Interviewer: The target is an ABM domain-containing protein from Actinomycetes: MTSAGSNEGGTVLELVVFRAKEGVTRERLLGTVDAVSEWARAQPGFVSRDLTYDAAGDRWVEMIWWTSTADAEASVKAAETSDLCAPMFALIDPESMLFLHGVPQIERVVA

The starting nanobody, numbered sequentially, is: QVQLVESGGGLVQAGGSLRLSCAASGINVGFFIMAWYRQDPGKQRALVARIRDADRTNYDDSVKGRFTISRDNAKNTVHLQMNSLKPEDTAVYYCNAESMLSSNQYWGQGTQVTVSS

In silico complex, binder last:
Amino acid sequence: MTSAGSNEGGTVLELVVFRAKEGVTRERLLGTVDAVSEWARAQPGFVSRDLTYDAAGDRWVEMIWWTSTADAEASVKAAETSDLCAPMFALIDPESMLFLHGVPQIERVVA
Amino acid sequence: QVQLVESGGGLVQAGGSLRLSCAASGINVGFFIMAWYRQDPGKQRALVARIRDADRTNYDDSVKGRFTISRDNAKNTVHLQMNSLKPEDTAVYYCNAESMLSSNQYWGQGTQVTVSS
Repeated sequence: MTSAGSNEGGTVLELVVFRAKEGVTRERLLGTVDAVSEWARAQPGFVSRDLTYDAAGDRWVEMIWWTSTADAEASVKAAETSDLCAPMFALIDPESMLFLHGVPQIERVVA
Repeated sequence: QVQLVESGGGLVQAGGSLRLSCAASGINVGFFIMAWYRQDPGKQRALVARIRDADRTNYDDSVKGRFTISRDNAKNTVHLQMNSLKPEDTAVYYCNAESMLSSNQYWGQGTQVTVSS
């Protein structure tokens, strides 16, 4: 039995939770999103990206699925020097950031 | 492009002070372990001071109490305040950024500090 269909081939979750810097509006942060998605689609092992917003905590939640831990780790290095990612990184409050890679422990449960 | 540009070096008499600055572009200094290293002729670079998450700092024993590293996330800069300078502090000083996430490192070109007796 395979779980490939439940996470569209991804085996590693990159989870990032952060607040934007003081004075950064949701509109300004959202203005950086398309460039990061363009960058992500070009990375080896990219599967999918979701960006959501928690209004109660004024926090953003980014989820990127990768086909392997090695691809996820390589993407972090590539993002740090990417002109496409730099505008978004400039808006993040680095002291607020939670960053992790998670490996699925169950098959994705779907309706 | 990542660039780290040091400034503030120069010639100073023993007992004097200098303030080194490192201006970063292409990275957010808050996501990096920032450091100052020194290099003596013919030797490997040696750690002088380091600043990391929550502004936790570490110093080489020879500079404790005299040097202070600080970070300004809004200006994307790191500084080394060098007080009570001694001739043995003469060296090229380098800004270094090490990613907390990827372990990638980036280096500046260095700035000369010369302390005359």

All structures and binding outcomes here are computed, not measured.

Tell me whether the binder's R52L mutant gains or loses affinity.

Designer: Neither; predicted affinity is about unchanged. Neither arginine nor leucine at this CDR2 position makes steady contact with the target. The starting design remains the reference, our best so far.

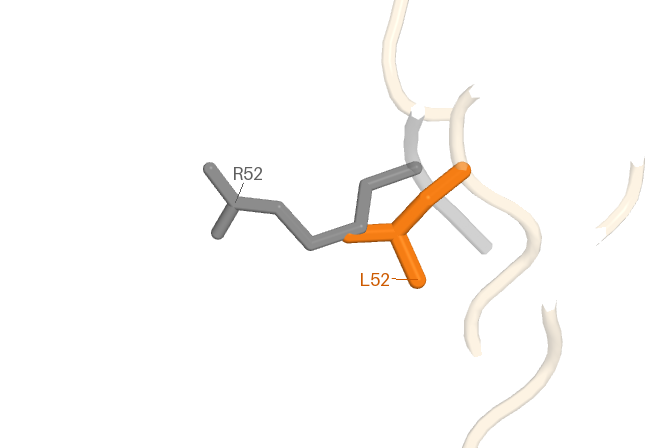
R52L has no target residue close enough to draw; close-ups show old side chains gray, new ones orange and target residues blue. Dashes in these pictures mark polar contacts in a single prediction; the description keeps to bonds found in a majority of the models.

Interviewer: Would F31H/N104L be a step backward?

Designer: Yes, predicted binding worsens. In the reference, F31 in CDR1 rests against the target's hydrophobic I92, P94 and M97, while N104 in CDR3 grazes target E80. Polar histidine may suit that patch less well, but the mutant has no reliable pose to check.

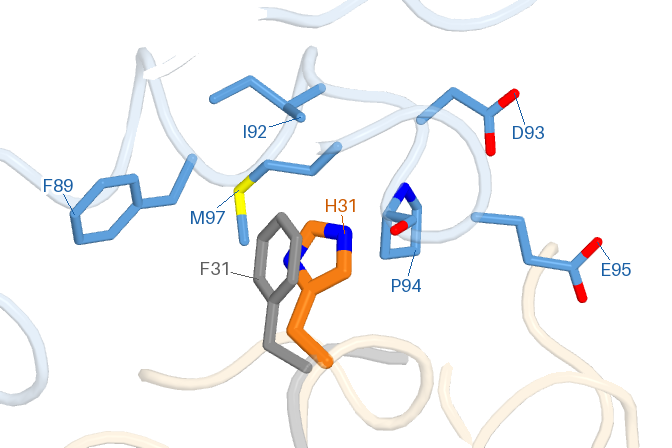
F31H, laid onto the reference pose, near target I92, P94 and M97.

Interviewer: Does F31L/D53T improve binding?

Designer: No, it is a predicted regression. Leucine keeps position 31 hydrophobic but lacks the broad ring, and D53 in CDR2 has no stable contact to lose. That casts suspicion on F31L, though the complex is too uncertain to tell.

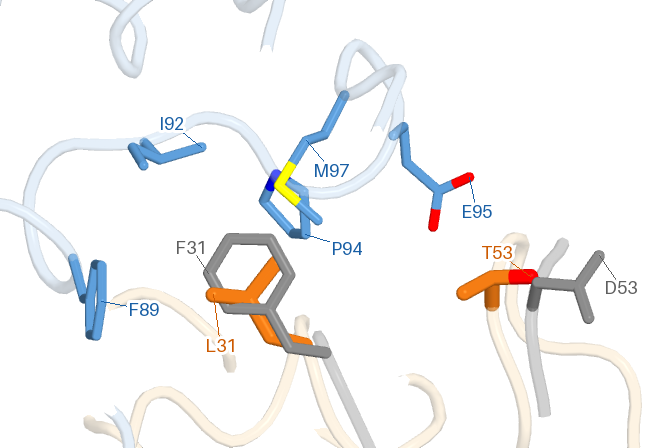
F31L/D53T with target F89, I92, P94, E95 and M97.

Interviewer: Does G26F gain or lose affinity?

Designer: Neither, as modelled. Glycine in CDR1 only brushes target E80, and phenylalanine only brushes E80 and D83, acids that offer a ring little. Binder Y106 gains a hydrogen bond to E80 without evident benefit. The reference stays.

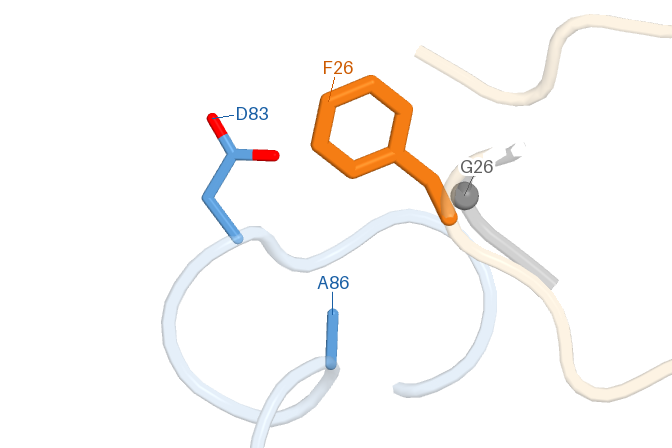
G26F beside target D83 and A86.

Interviewer: Would S103D set the binder back?

Designer: No, it is a predicted step forward. Serine at this CDR3 position has no steady partner, whereas aspartate forms a salt bridge with K77 on a target helix. Binder N104 also gains a hydrogen bond to target E80, so the charge pairing may help seat the loop. This becomes the reference.

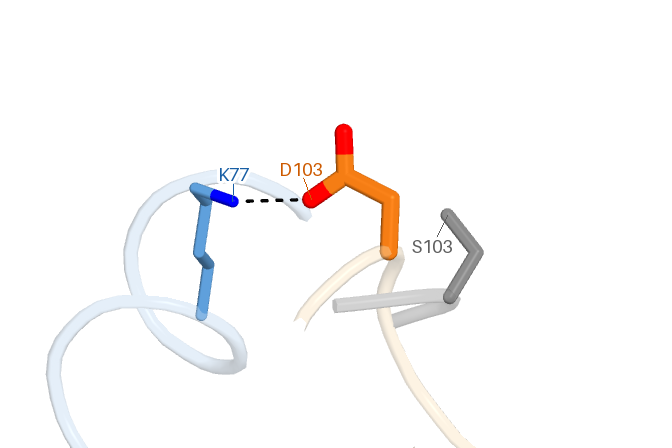
S103D with target K77.

Interviewer: Is D55M/S102T an improvement?

Designer: No, a computed regression. Methionine removes a like-charge encounter between binder D55 and target E95 but finds no partner. In CDR3, S102 touches target K77 and hydrogen-bonds to E80; threonine touches V76 and K77 but loses that bond, perhaps because its methyl group redirects the hydroxyl. New contacts from binder V2 and Y106 do not compensate.

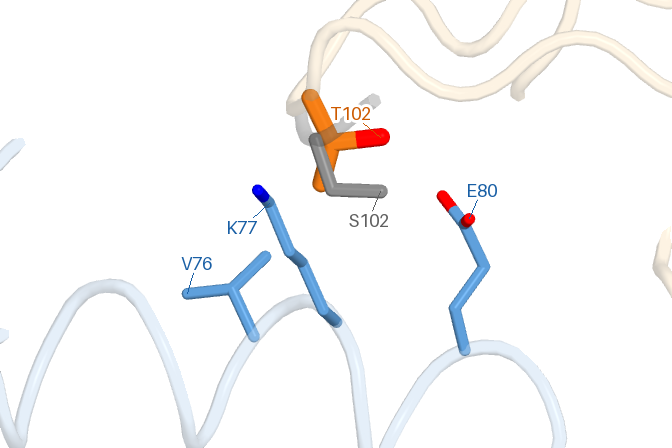
S102T among target V76, K77 and E80.

Interviewer: Tell me whether F31I/N104R gains or loses affinity.

Designer: It is predicted to lose a great deal, and no dependable pose emerges. The reference's F31 covers target F89, I92, P94 and M97, while N104 hydrogen-bonds to E80 and the K77 backbone. Branched isoleucine may fit poorly, and arginine may crowd or repel K77.

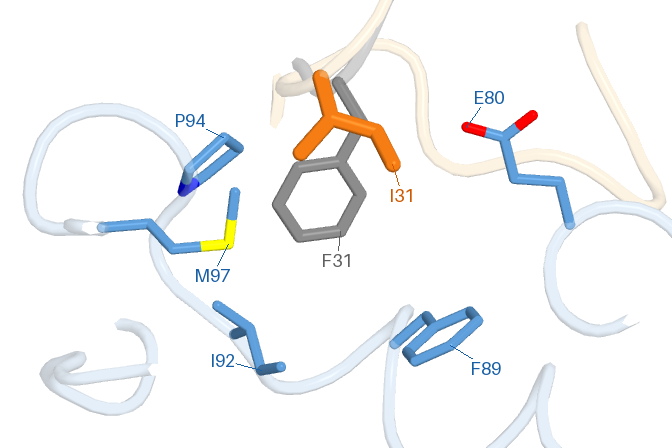
F31I, laid onto the reference pose, near target F89, I92, P94 and M97.

Interviewer: Would D55S/D103E be a step backward?

Designer: Yes, modelled binding weakens. Serine removes the like charge near target E95 and contacts nothing steadily. Glutamate keeps the charge at 103 yet loses the salt bridge to target K77, and binder N104 loses its bond to E80, although Y106 gains one. Side-chain length seems to matter as well as charge.

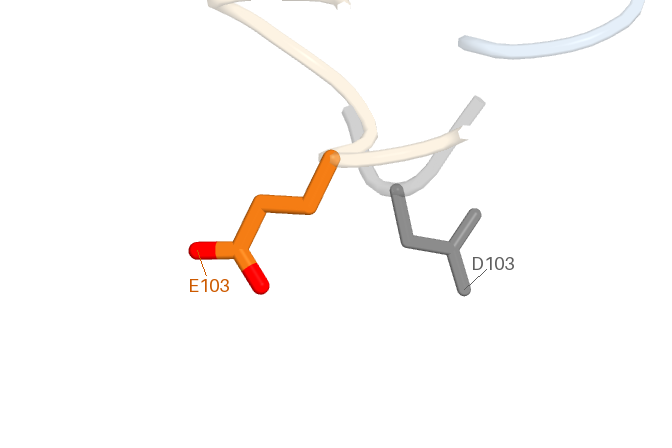
D103E, with the old binder laid onto the new pose and no target residue close enough to draw.

Interviewer: Does D55L/L101T represent an improvement?

Designer: No, a large predicted regression. L101 in CDR3 lies against target M97 and F99, and smaller, polar threonine probably covers them poorly. Leucine also removes the acid at 55, but without a trustworthy pose the effects cannot be separated.

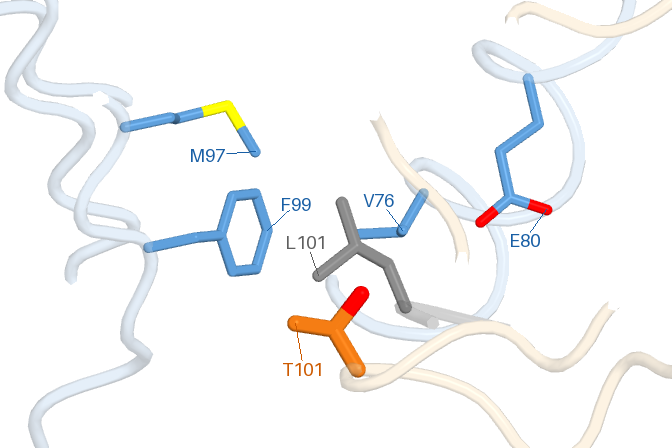
L101T with target V76, E80, M97 and F99.

Interviewer: Does L101M/N104S gain or lose affinity?

Designer: It gains predicted affinity and becomes the reference. Long, flexible methionine keeps leucine's contacts with target M97 and F99 and also reaches V76, E80 and F89. Serine gives up asparagine's contacts with target K77 but still bonds to E80, and binder S102 settles against V76. Fuller hydrophobic packing is a plausible reason, though either replacement could contribute.

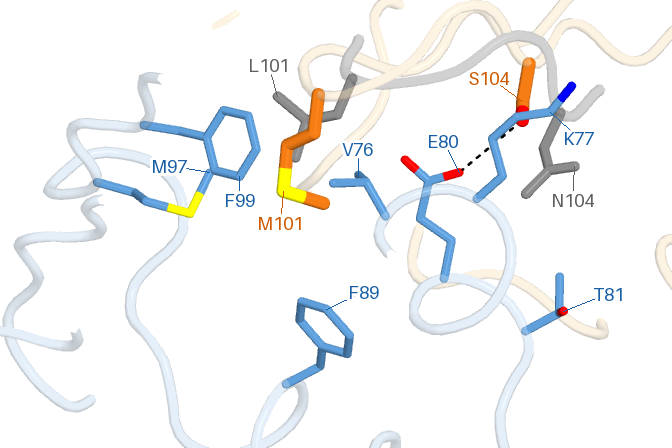
L101M/N104S among target V76, K77, E80, F89, M97 and F99.

Interviewer: Would F32W/S104L be a setback?

Designer: Yes, predicted binding worsens. Tryptophan in CDR1 leans on target E80 just as phenylalanine does. Leucine touches target K77 but cannot replace serine's hydrogen bond to E80, and binder S102 loses contact with V76. The missing bond is the likelier cause.

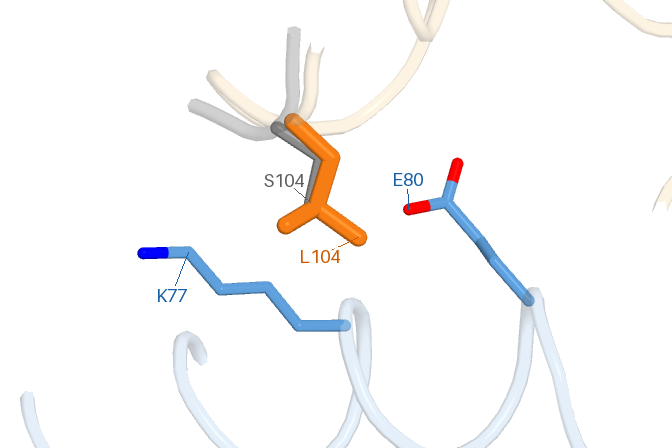
S104L beside target K77 and E80.

Interviewer: Does S104P improve binding?

Designer: No, it is a severe predicted regression, with no convincing pose. Proline removes the hydroxyl available to target E80 and restricts the backbone, either of which could unsettle CDR3.

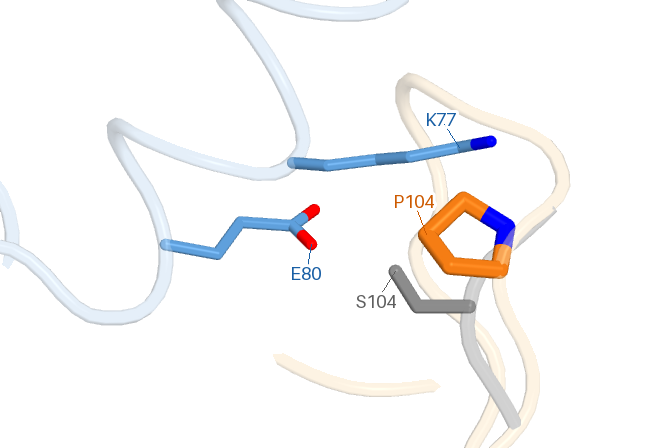
S104P near target K77 and E80.

Interviewer: And does S104Y gain or lose affinity?

Designer: It loses heavily in the prediction, and its placement is unresolved. Tyrosine has a hydroxyl too, but at the end of a bulky ring, probably too far out to reproduce serine's bond to target E80.

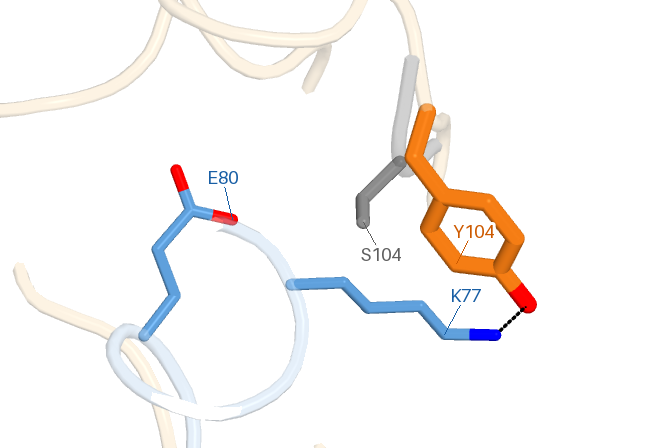
S104Y near target K77 and E80.

Interviewer: Would D53T/R56N be a step backward?

Designer: No, a predicted step forward, and the new reference. Threonine rests against target E95, where aspartate makes no steady contact, and binder D55 no longer sits close to that acid. Neither arginine nor asparagine at 56 engages the target. Less repulsion between CDR2 and E95 may explain it, but neither replacement appears alone. D53T's earlier pairing with F31L may have masked a benefit.

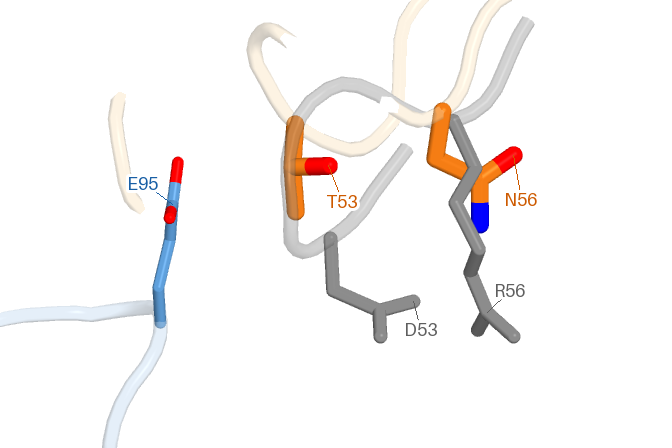
D53T/R56N with target E95.

Interviewer: Is A54P/M101R an improvement?

Designer: No, a modelled regression. Proline presses on target E95, which alanine only skims, but binder T53 loses its contact there. Arginine forms a salt bridge with target E80 and touches V76, F89 and F99, yet loses methionine's contact with M97. Placing a charge among hydrophobic residues may cost more than the bridge returns.

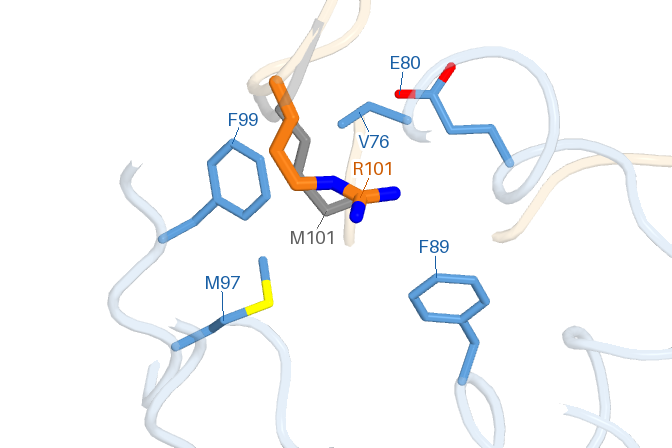
M101R among target V76, E80, F89, M97 and F99.

Interviewer: Tell me whether S99K/Y106W gains or loses affinity.

Designer: It loses sharply, as computed. In the reference's CDR3, S99 hydrogen-bonds to target E80 and Y106 lightly touches T81. Lysine complements the acid but may be too long, and tryptophan adds bulk. With no credible pose, crowding is only a guess.

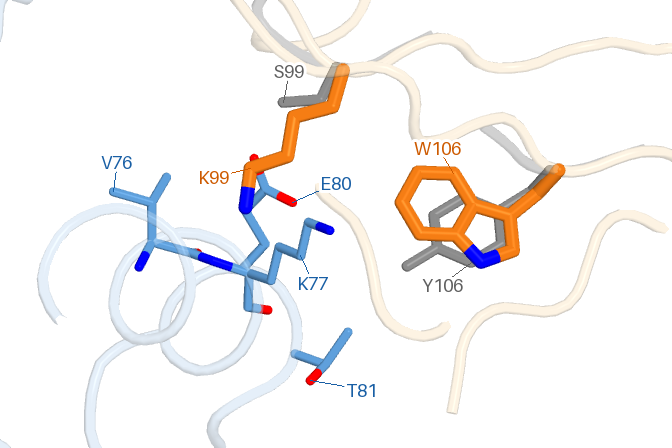
S99K/Y106W, laid onto the reference pose, near target V76, K77, E80 and T81.

Interviewer: Would I27K/T53Y set the binder back?

Designer: Yes, predicted binding declines. Isoleucine in CDR1 grazes target E80 and T81, whereas lysine lies along T81, S82 and D83, forming a salt bridge with D83. Tyrosine keeps threonine's contact with target E95, and binder N28 gains contacts with F89 and the E80 backbone. The contacts do not explain this loss.

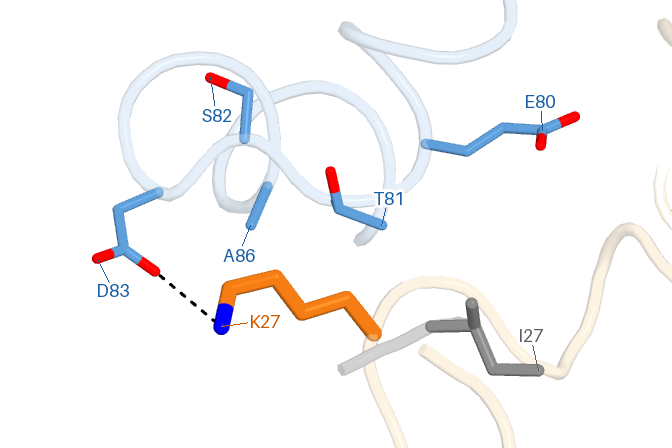
I27K beside target T81, S82 and D83.

Interviewer: Does S104A represent an improvement?

Designer: No, a large predicted regression. Alanine lacks only serine's hydroxyl, and the hydrogen bond to target E80 shrinks to a faint touch. Binder S102 shifts from target V76 to K77, and A54 takes over from T53 against E95. That hydroxyl seems to help position the wider interface.

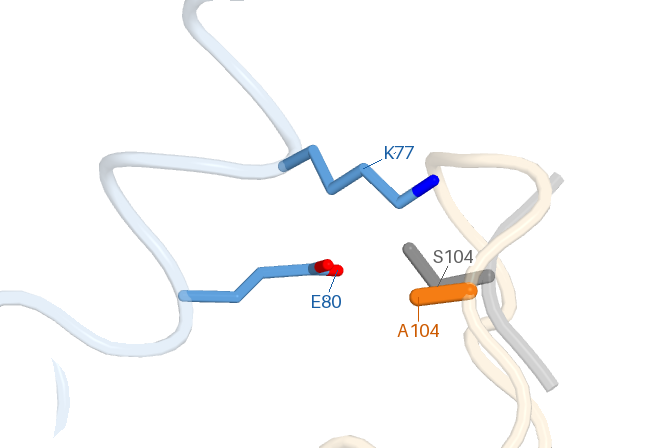
S104A beside target K77 and E80.

Interviewer: Which design is best overall?

Designer: The one carrying D53T/R56N/L101M/S103D/N104S, predicted to bind far better than the start, with moderate confidence in its interface: QVQLVESGGGLVQAGGSLRLSCAASGINVGFFIMAWYRQDPGKQRALVARIRTADNTNYDDSVKGRFTISRDNAKNTVHLQMNSLKPEDTAVYYCNAESMMSDSQYWGQGTQVTVSS

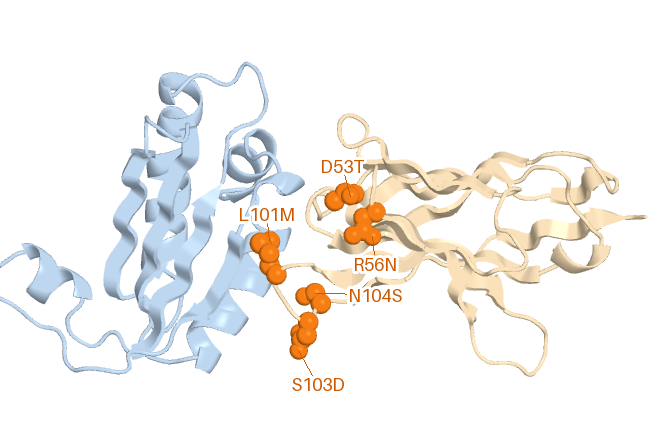
The whole final complex, with the target pale blue, the binder pale orange and side chains that differ from the start as orange spheres.

Interviewer: What does this target want from a binder?

Designer: The predictions favor small hydrogen-bond donors around target E80, supplied by binder S99, S102 and S104, and aspartate at 103 to pair with target K77. They favor hydrophobic cover alongside: binder F31 against target F89, I92, P94 and M97, and flexible M101 against target F89, M97 and F99. Near target E95, they lean toward a small neutral residue such as binder T53.

They argue against bulk, proline or loss of the hydrogen bond at binder position 104. From paired replacements, they also discourage replacing F31, enlarging S99 or S102, lengthening D103, or putting a polar or charged residue at 101. An added salt bridge alone does not guarantee better predicted binding.